# Tuning a minibinder against a putative pre-16S rRNA nuclease

The target is a putative pre-16S rRNA nuclease from Chloroflexota.

Target sequence: MTPILALDVGERRIGMATCGEARSIAAPLGAMRRKGLGPDVAAVIKAAQERQAGLILVGLPLLLDGAIGAQAQRTLDFCDALRLALAEAGLPLPVETWDERFSSVEAERLMREAGRRPSRDRARLDATAAAVILQSYLDAHRGEGGLP

Starting minibinder: SFSNFVYGDPGLPGAFIMTTAQEYLDQLEAVYSENYDDMSPRDKRNLEILIKKAKEEVAAEAQ

Here is the predicted structure of the unmutated complex.
Amino acid sequence: MTPILALDVGERRIGMATCGEARSIAAPLGAMRRKGLGPDVAAVIKAAQERQAGLILVGLPLLLDGAIGAQAQRTLDFCDALRLALAEAGLPLPVETWDERFSSVEAERLMREAGRRPSRDRARLDATAAAVILQSYLDAHRGEGGLP
Amino acid sequence: SFSNFVYGDPGLPGAFIMTTAQEYLDQLEAVYSENYDDMSPRDKRNLEILIKKAKEEVAAEAQ
């Protein structure tokens, strides 16, 4: 199996995580500050190539009832731009969304966030969010060979 | 299993740099303790999930 690059696409930052070819444990890679759709997509493609990823997985922040809110729509638009850029570059790298409510810690425990304070370690915390998304995917697909 | 996988990209802010599951666990616990008072409930939950998985990986590698 190939590595996966997972993204937590936020308004100001994109958290990133990866796994090895065994697809057993997710680990944070870090986070990048958003610079605009074009540069962001280019940076993601570069990161995927550097990690030899065979799949880009993007967390989809649906509302608790499953509806597509503004954040989820912006994430879907990012995925569309990413797919377009990959096609233009001739890179056959699939982009898939993963419903963040599928986390094994469970959607019911994902309460409304309290307001966050700035943290010196914000990039590591954003990267941990991406790693949780990826770990949920890996746990749900354990033993399913043949995934990209 | 978490074996001989080199993580870390020194050019990317917030990178975790480790080669073993124990090093991963140690870094996760350090982030948790260093930021405990400044983390949102979601940030704490995320780290707790990863710490649990890292502990499982450390135990698996000990066998």

Every structure and binding outcome here comes from computation, and none has been measured in an experiment.

## 1. K53Q

Mutating the binder's K53 to glutamine is predicted to destabilize the complex. The lysine, in the second helix, lies against target Q135 and forms a salt bridge with target D139. Glutamine keeps the Q135 contact but has no charge to offer the aspartate. That bridge seems worth having, even with the target's positive R142 nearby. The starting design remains the baseline.

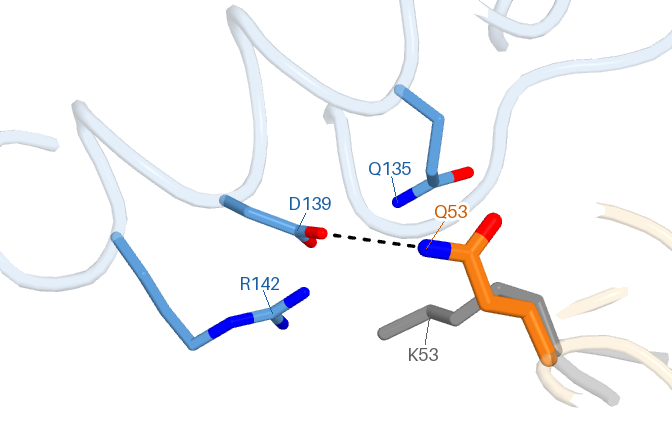
K53Q beside target Q135, D139 and R142, with the old side chain in gray, the new one in orange and target residues in blue. Only one of the repeated predictions is pictured each time, with dashes for its possible hydrogen bonds; the text counts only contacts that most of the models share.

## 2. L12M, N35F and R42M

Together, L12M, N35F and R42M are computed to be unfavorable. In the binder's long N-terminal loop, M12 keeps leucine's contacts with target L29 and G30 and adds target M16, while M42 in the second helix finds target L110. In the first helix, however, N35 gives up hydrogen bonds to target S119 and D121, leaving a nonpolar ring against the aspartate. That is a plausible cost, though no mutation is isolated here.

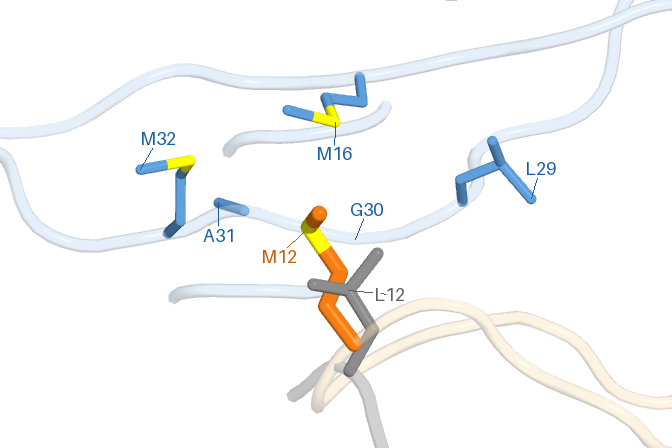
L12M with target M16 and L29 through M32.

## 3. F16D, N35Y and I49W

The design carrying F16D, N35Y and I49W is expected to be a much weaker binder. It has no reliably predicted placement, so only the old contacts offer clues. Binder F16 rests against target P28, R124 and T128, a surface that aspartate would cover poorly. The other mutations put bulky rings where N35 hydrogen-bonds to target S119 and D121 and where I49 meets target V132. Any of them could be responsible.

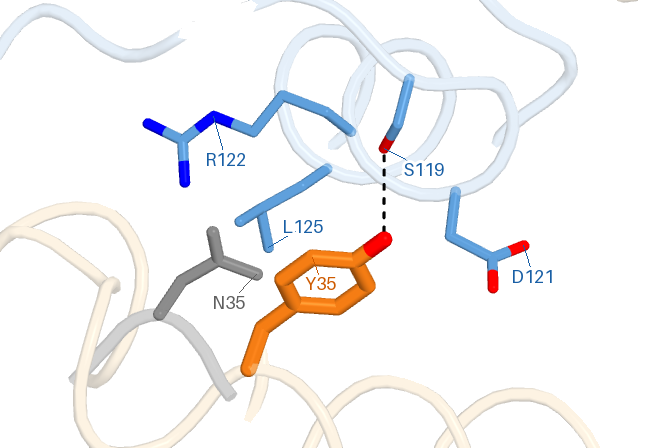
N35Y near target S119, D121, R122 and L125.

## 4. F5Q

F5Q is predicted to be harmless, with no real gain either. The phenylalanine in the binder's loop lies across target T18, C19 and G20, whereas glutamine touches only G20. The aromatic ring appears dispensable in this design, but the baseline stays as it is.

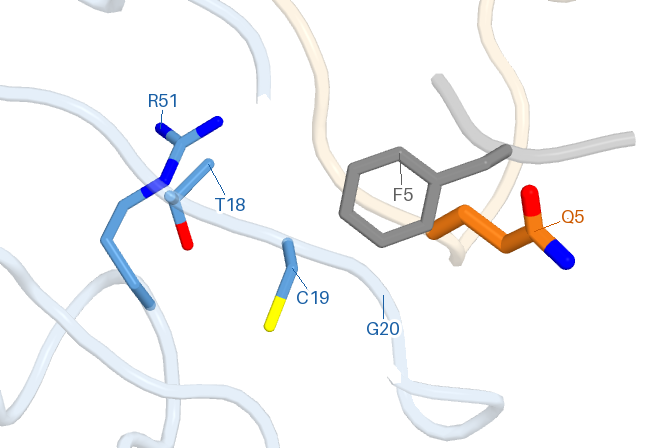
F5Q alongside target T18, C19, G20 and R51.

## 5. A15L, I49F and K53I

Combining A15L, I49F and K53I is predicted to be harmful. L15, like the alanine before it, only grazes the target. F49 extends from target V132 to Q135, and I53 reaches target I25 but sacrifices the bridge to target D139. The binder also shifts, pulling its L12 off target L29 and G30 and its F16 off target T128. The added hydrophobic bulk apparently cannot repay these losses.

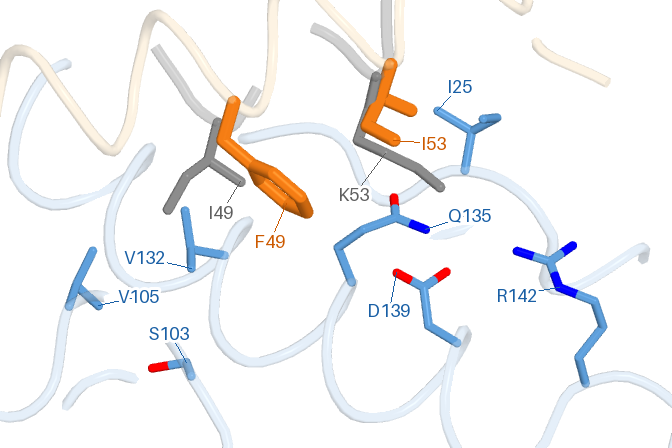
K53I and I49F with target residues including I25, V132, Q135 and D139.

## 6. S1Q, Q27I and N46A

S1Q, Q27I and N46A are jointly predicted to destabilize the complex. The binder's first residue loses its backbone hydrogen bond to target S24. I27, in the first helix, gains contact with target R124 and T128, and position 46, in the second, moves from target V132 to Q135 and S136. The whole binder sits differently, so these contacts say little about any single mutation.

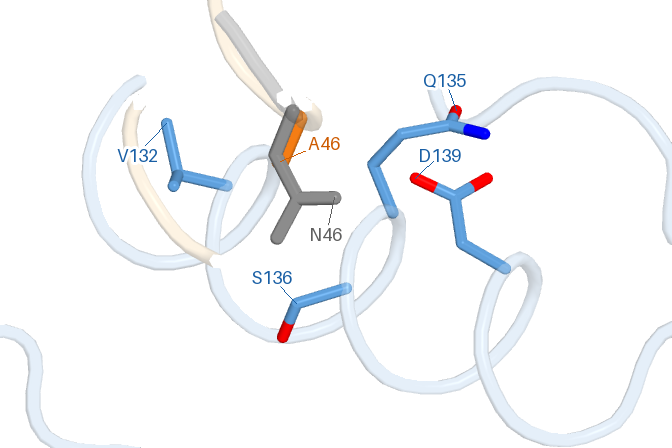
N46A near target V132, Q135, S136 and D139, with the old binder superimposed on the new pose.

## 7. P13E

With P13E, the design is expected to be a stronger binder. This loop position already makes a backbone hydrogen bond with target A31. Glutamate preserves it and adds salt bridges to target R13 and R33, whose positive charges proline could not pair with.

The neighbors settle in too: binder L12 reaches target M16, while binder F16 touches target A127 and hydrogen-bonds to the backbone of target L29. Matching charges and a better-seated loop probably both contribute. This becomes the baseline.

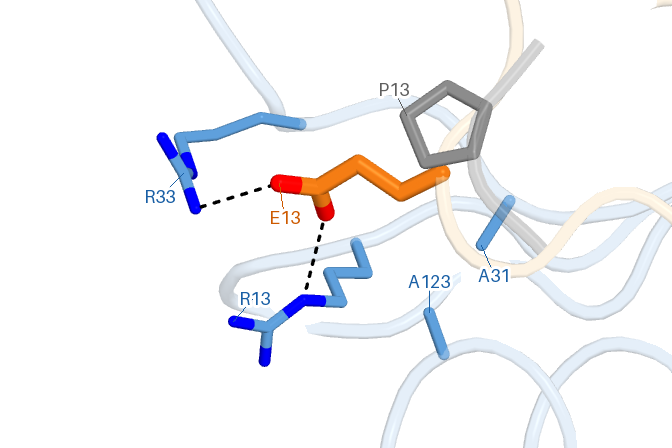
P13E with target R13, A31, R33 and A123.

## 8. D38Y and K53R

The pair D38Y and K53R is computed to be unfavorable. In this baseline D38, at the end of the first helix, forms salt bridges with target R117 and R120. Tyrosine retains only a contact with target S119. R53 stays positive, yet it hydrogen-bonds to the backbone of target S24 instead of pairing with target D139. Lost charge pairing at either site could explain the result, and keeping a charge clearly does not guarantee keeping its partner.

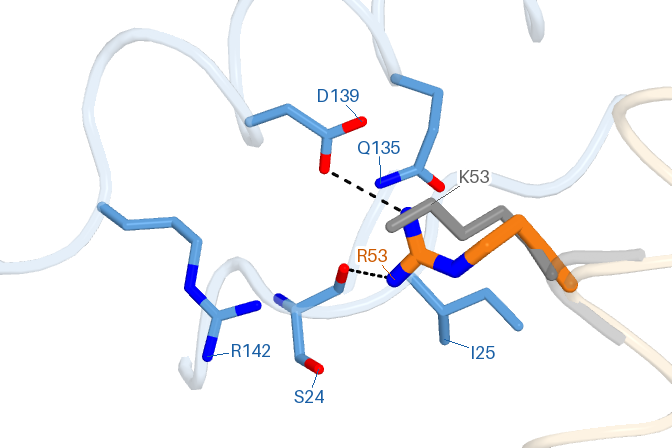
K53R among target S24, I25, Q135, D139 and R142.

## 9. Y24F and L50A

Introducing Y24F and L50A is predicted to be very harmful, and the complex can no longer be modelled with confidence. Binder Y24, in the first helix, covers target I25, A27 and P28 and hydrogen-bonds to the backbone of target A26. Phenylalanine lacks the hydroxyl that presumably makes this bond. Alanine, meanwhile, removes most of the side chain that L50 sets against target T128, A131 and V132. Either loss could matter.

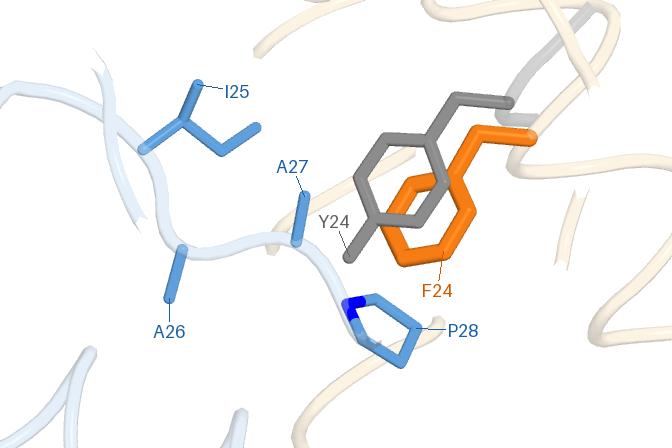
Y24F beside target I25 through P28.

## 10. F2W and Y7P

Making F2W and Y7P in the binder's loop is predicted to destabilize the complex. W2 touches target I25 and A27 just as phenylalanine did, and position 7 only brushes target R51 before and after. Binder F5 even gains contact with target T18 and A27. The contacts do not explain this outcome.

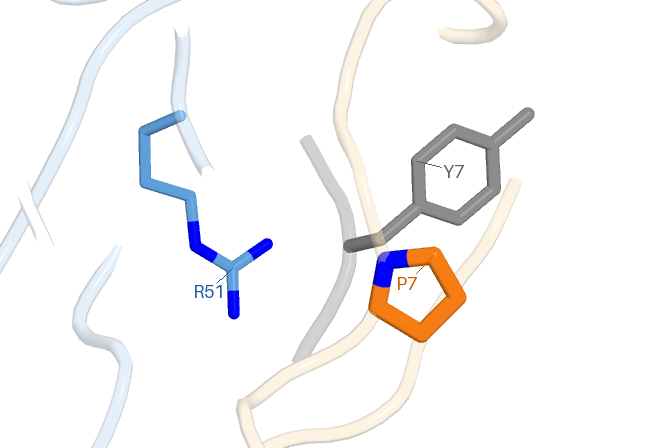
Y7P near target R51.

## 11. F2W

On its own, F2W is computed to be unfavorable. The larger ring keeps target I25 but loses A27. Binder F5 moves from target G20 toward T18, I25 and A27, while binder L12 leaves target M16 and binder Y24 leaves target I25. In this setting, tryptophan seems to rearrange its neighbors without improving the fit.

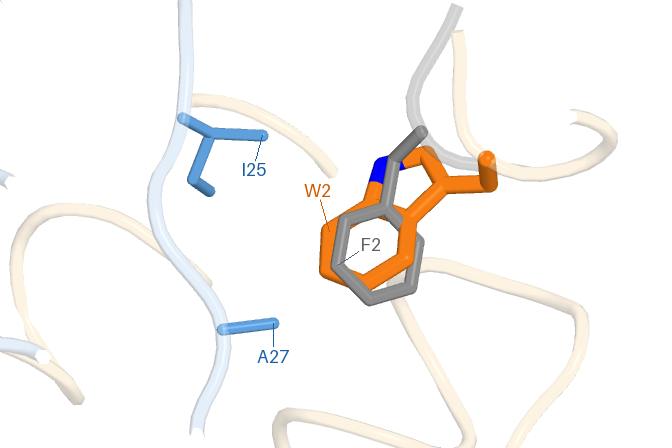
F2W with target I25 and A27.

## 12. L50I

L50I is predicted to destabilize the complex severely. Isoleucine still meets target A131 and V132 but no longer reaches T128. Binder F16 and Y24 also lose contact with target A127 and I25, respectively. Isoleucine is as large as leucine but branches closer to the backbone, which suggests that this spot on the second helix needs leucine's shape and reach.

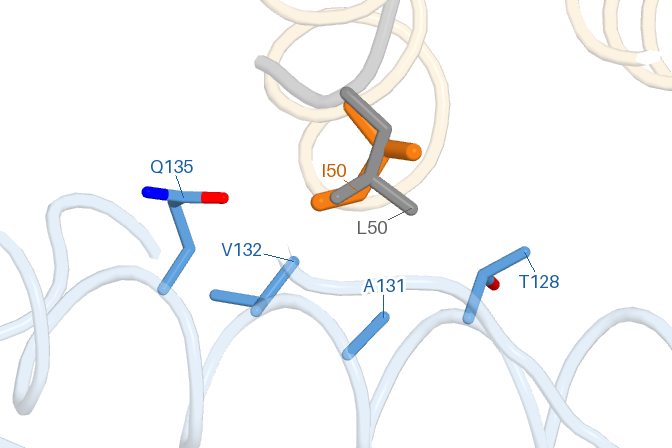
L50I against target T128, A131, V132 and Q135.

## 13. F2W, V6L and V31L

As a set, F2W, V6L and V31L are predicted to be helpful. W2 touches target I25, and L6 has no lasting target contact. In the first helix, V31 met only target R124, while the longer leucine spans D121, R124 and L125. Binder N4 also gains hydrogen bonds to target C19 and R51.

Since F2W alone is unfavorable, the fuller packing at position 31 is an appealing explanation, although V6L or the combination may contribute. All three mutations enter the baseline.

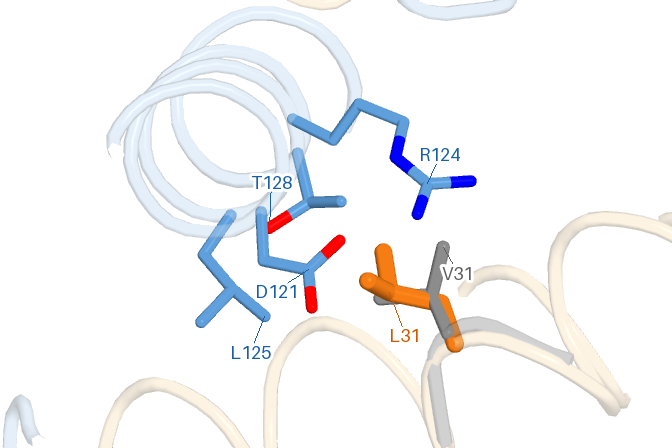
V31L with target D121, R124, L125 and T128.

## 14. N4D, L12G and L31V

A much weaker binder is expected from N4D, L12G and L31V. D4 keeps its backbone hydrogen bond to target R51 but loses the bond to target C19. Glycine removes the L12 side chain, which by now covers target M16 and L29 through M32, and V31 retreats to target R124 alone. Binder F16 also loses its backbone bond to target L29. The damage may be shared between a loosened loop and thinner helix packing.

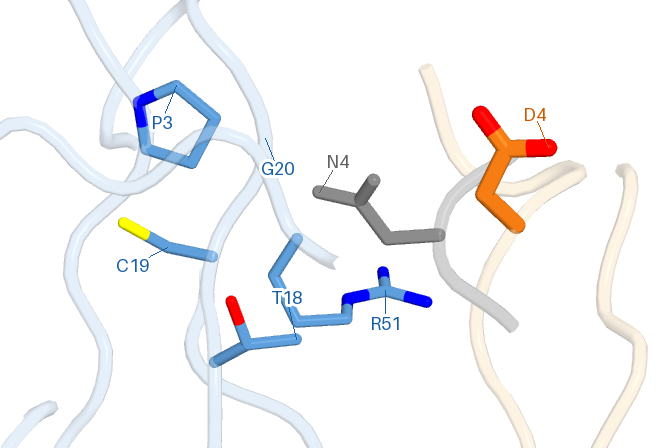
N4D near target P3, T18, C19, G20 and R51.

## 15. L31F

L31F is computed to be strongly unfavorable. Phenylalanine touches the same target residues as leucine: D121, R124 and L125. However, binder N35, a helical turn away, loses its hydrogen bond to target D121, and binder F16 loses its backbone bond to target L29. The ring is probably too bulky to fit without disturbing them.

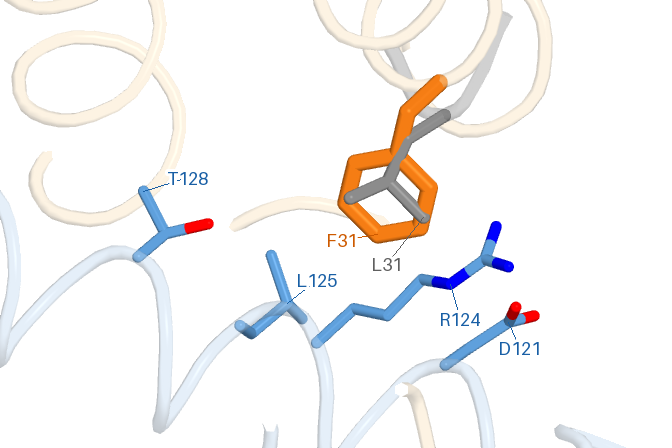
L31F against target D121, R124, L125 and T128.

## 16. G14Y

G14Y is predicted to be very harmful. The loop glycine sits close to target L29, G30, R120, A123 and R124 while hardly touching them. Tyrosine leans on the two arginines, but binder N4 loses its hydrogen bond to target C19 and binder D38 loses a salt bridge to target R116. The loop may need glycine's small size or backbone flexibility here.

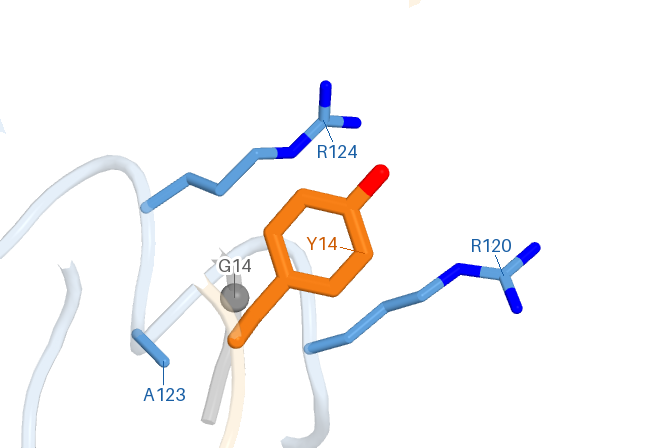
G14Y beside target R120, A123 and R124.

## 17. R45W

R45W is predicted to leave the stability of the complex about the same. The arginine, in the second helix, only skims target S103, whereas tryptophan contacts target A107. Elsewhere, binder N35 gains a hydrogen bond to target S119 and binder D38 loses its bridge to target R116. The position looks tolerant, and the baseline keeps R45.

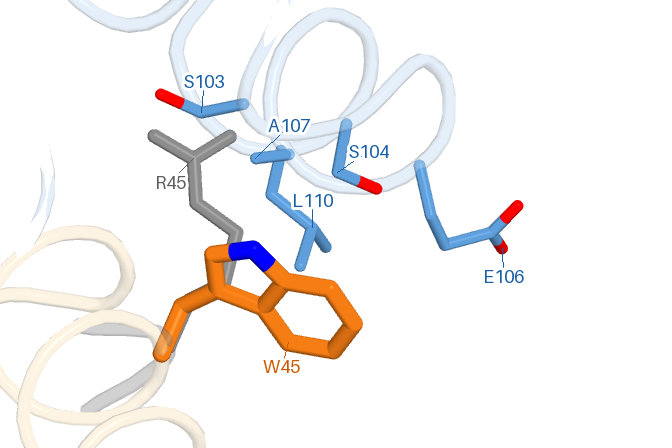
R45W near target S103, S104, E106, A107 and L110.

## 18. L31H, K53E and E57Y

The combination of L31H, K53E and E57Y is computed to be highly unfavorable, and it yields no dependable model of the complex. Histidine puts a polar ring where leucine fits against target D121, R124 and L125. K53E places a negative charge where lysine pairs with target D139, and E57Y enlarges a residue that rests on target I25. The first two echo earlier losses, but their shares cannot be separated.

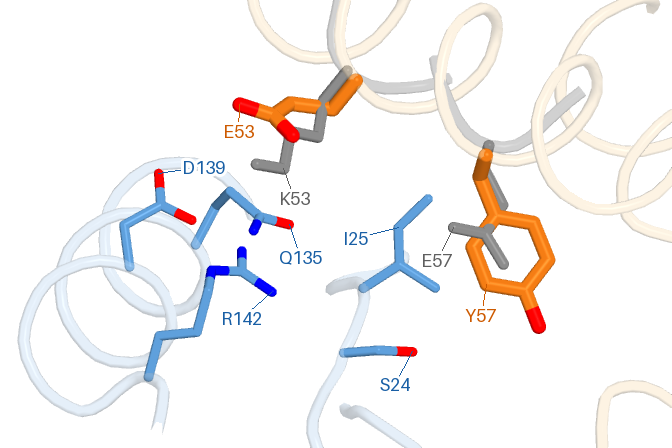
K53E and E57Y with target S24, I25, Q135, D139 and R142.

## 19. D9L and N46G

D9L with N46G is predicted to stabilize the complex. In the loop, D9 sits uncomfortably near the like charge of target E50. Leucine removes that repulsion and nestles against target A47, E50 and R51.

G46 largely gives up asparagine's contact with target V132, and binder I49 loses it too. At the start of that helix, though, binder P41 now meets target E108, and binder R42 meets target V105 and E108. Both charge relief and a reseated helix could contribute, and both mutations are kept.

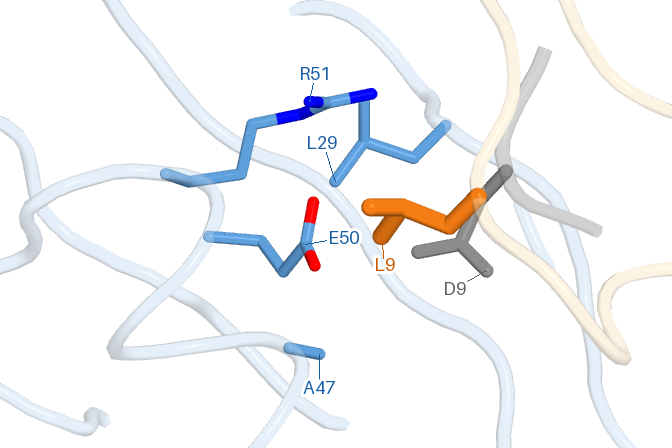
D9L with target L29, A47, E50 and R51.

## The best design

Design 19 is the best overall. It carries F2W, V6L, D9L, P13E, V31L and N46G, is expected to be a far stronger binder than the start, and has a confidently predicted interface.

Final sequence: SWSNFLYGLPGLEGAFIMTTAQEYLDQLEALYSENYDDMSPRDKRGLEILIKKAKEEVAAEAQ

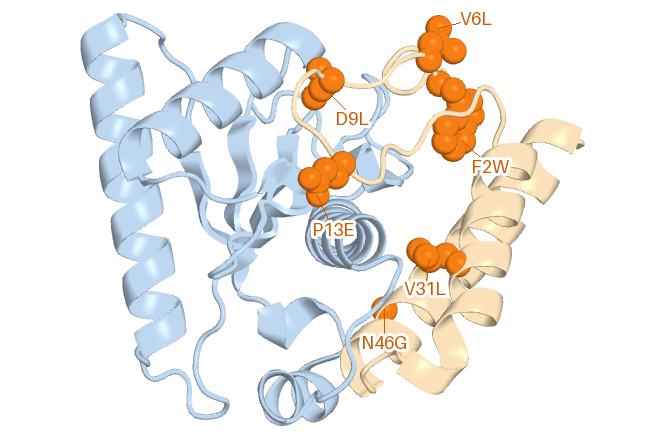
The final complex, with the target in pale blue, the binder in pale orange and side chains that differ from the start as orange spheres.

## What this target wants

In the binder's loop, the predictions favor glutamate at 13, facing target R13 and R33, and a small, flexible glycine at 14. Hydrophobic L12 and F16 hold the target's stretch from P28 to M32, and leucine at 9 appears to suit the neighborhood of target E50 better than an acid, though these three were only mutated in combinations.

On the helices, the predictions favor leucine at 31, against target D121, R124 and L125, and at 50, against target T128, A131 and V132. Lysine at 53 supplies the salt bridge to target D139. The hydrogen bonds from binder Y24 to target A26, and from binder N35 to target S119 and D121, also look worth keeping, on less direct evidence.

Binder positions 5 and 45 each tolerate the one substitution tried. Elsewhere, the predictions argue against bulky rings at 14 or 31, isoleucine at 50, and replacements that break the charge pair at 53. They favor side chains that match the target's shape and charge while leaving neighboring contacts intact.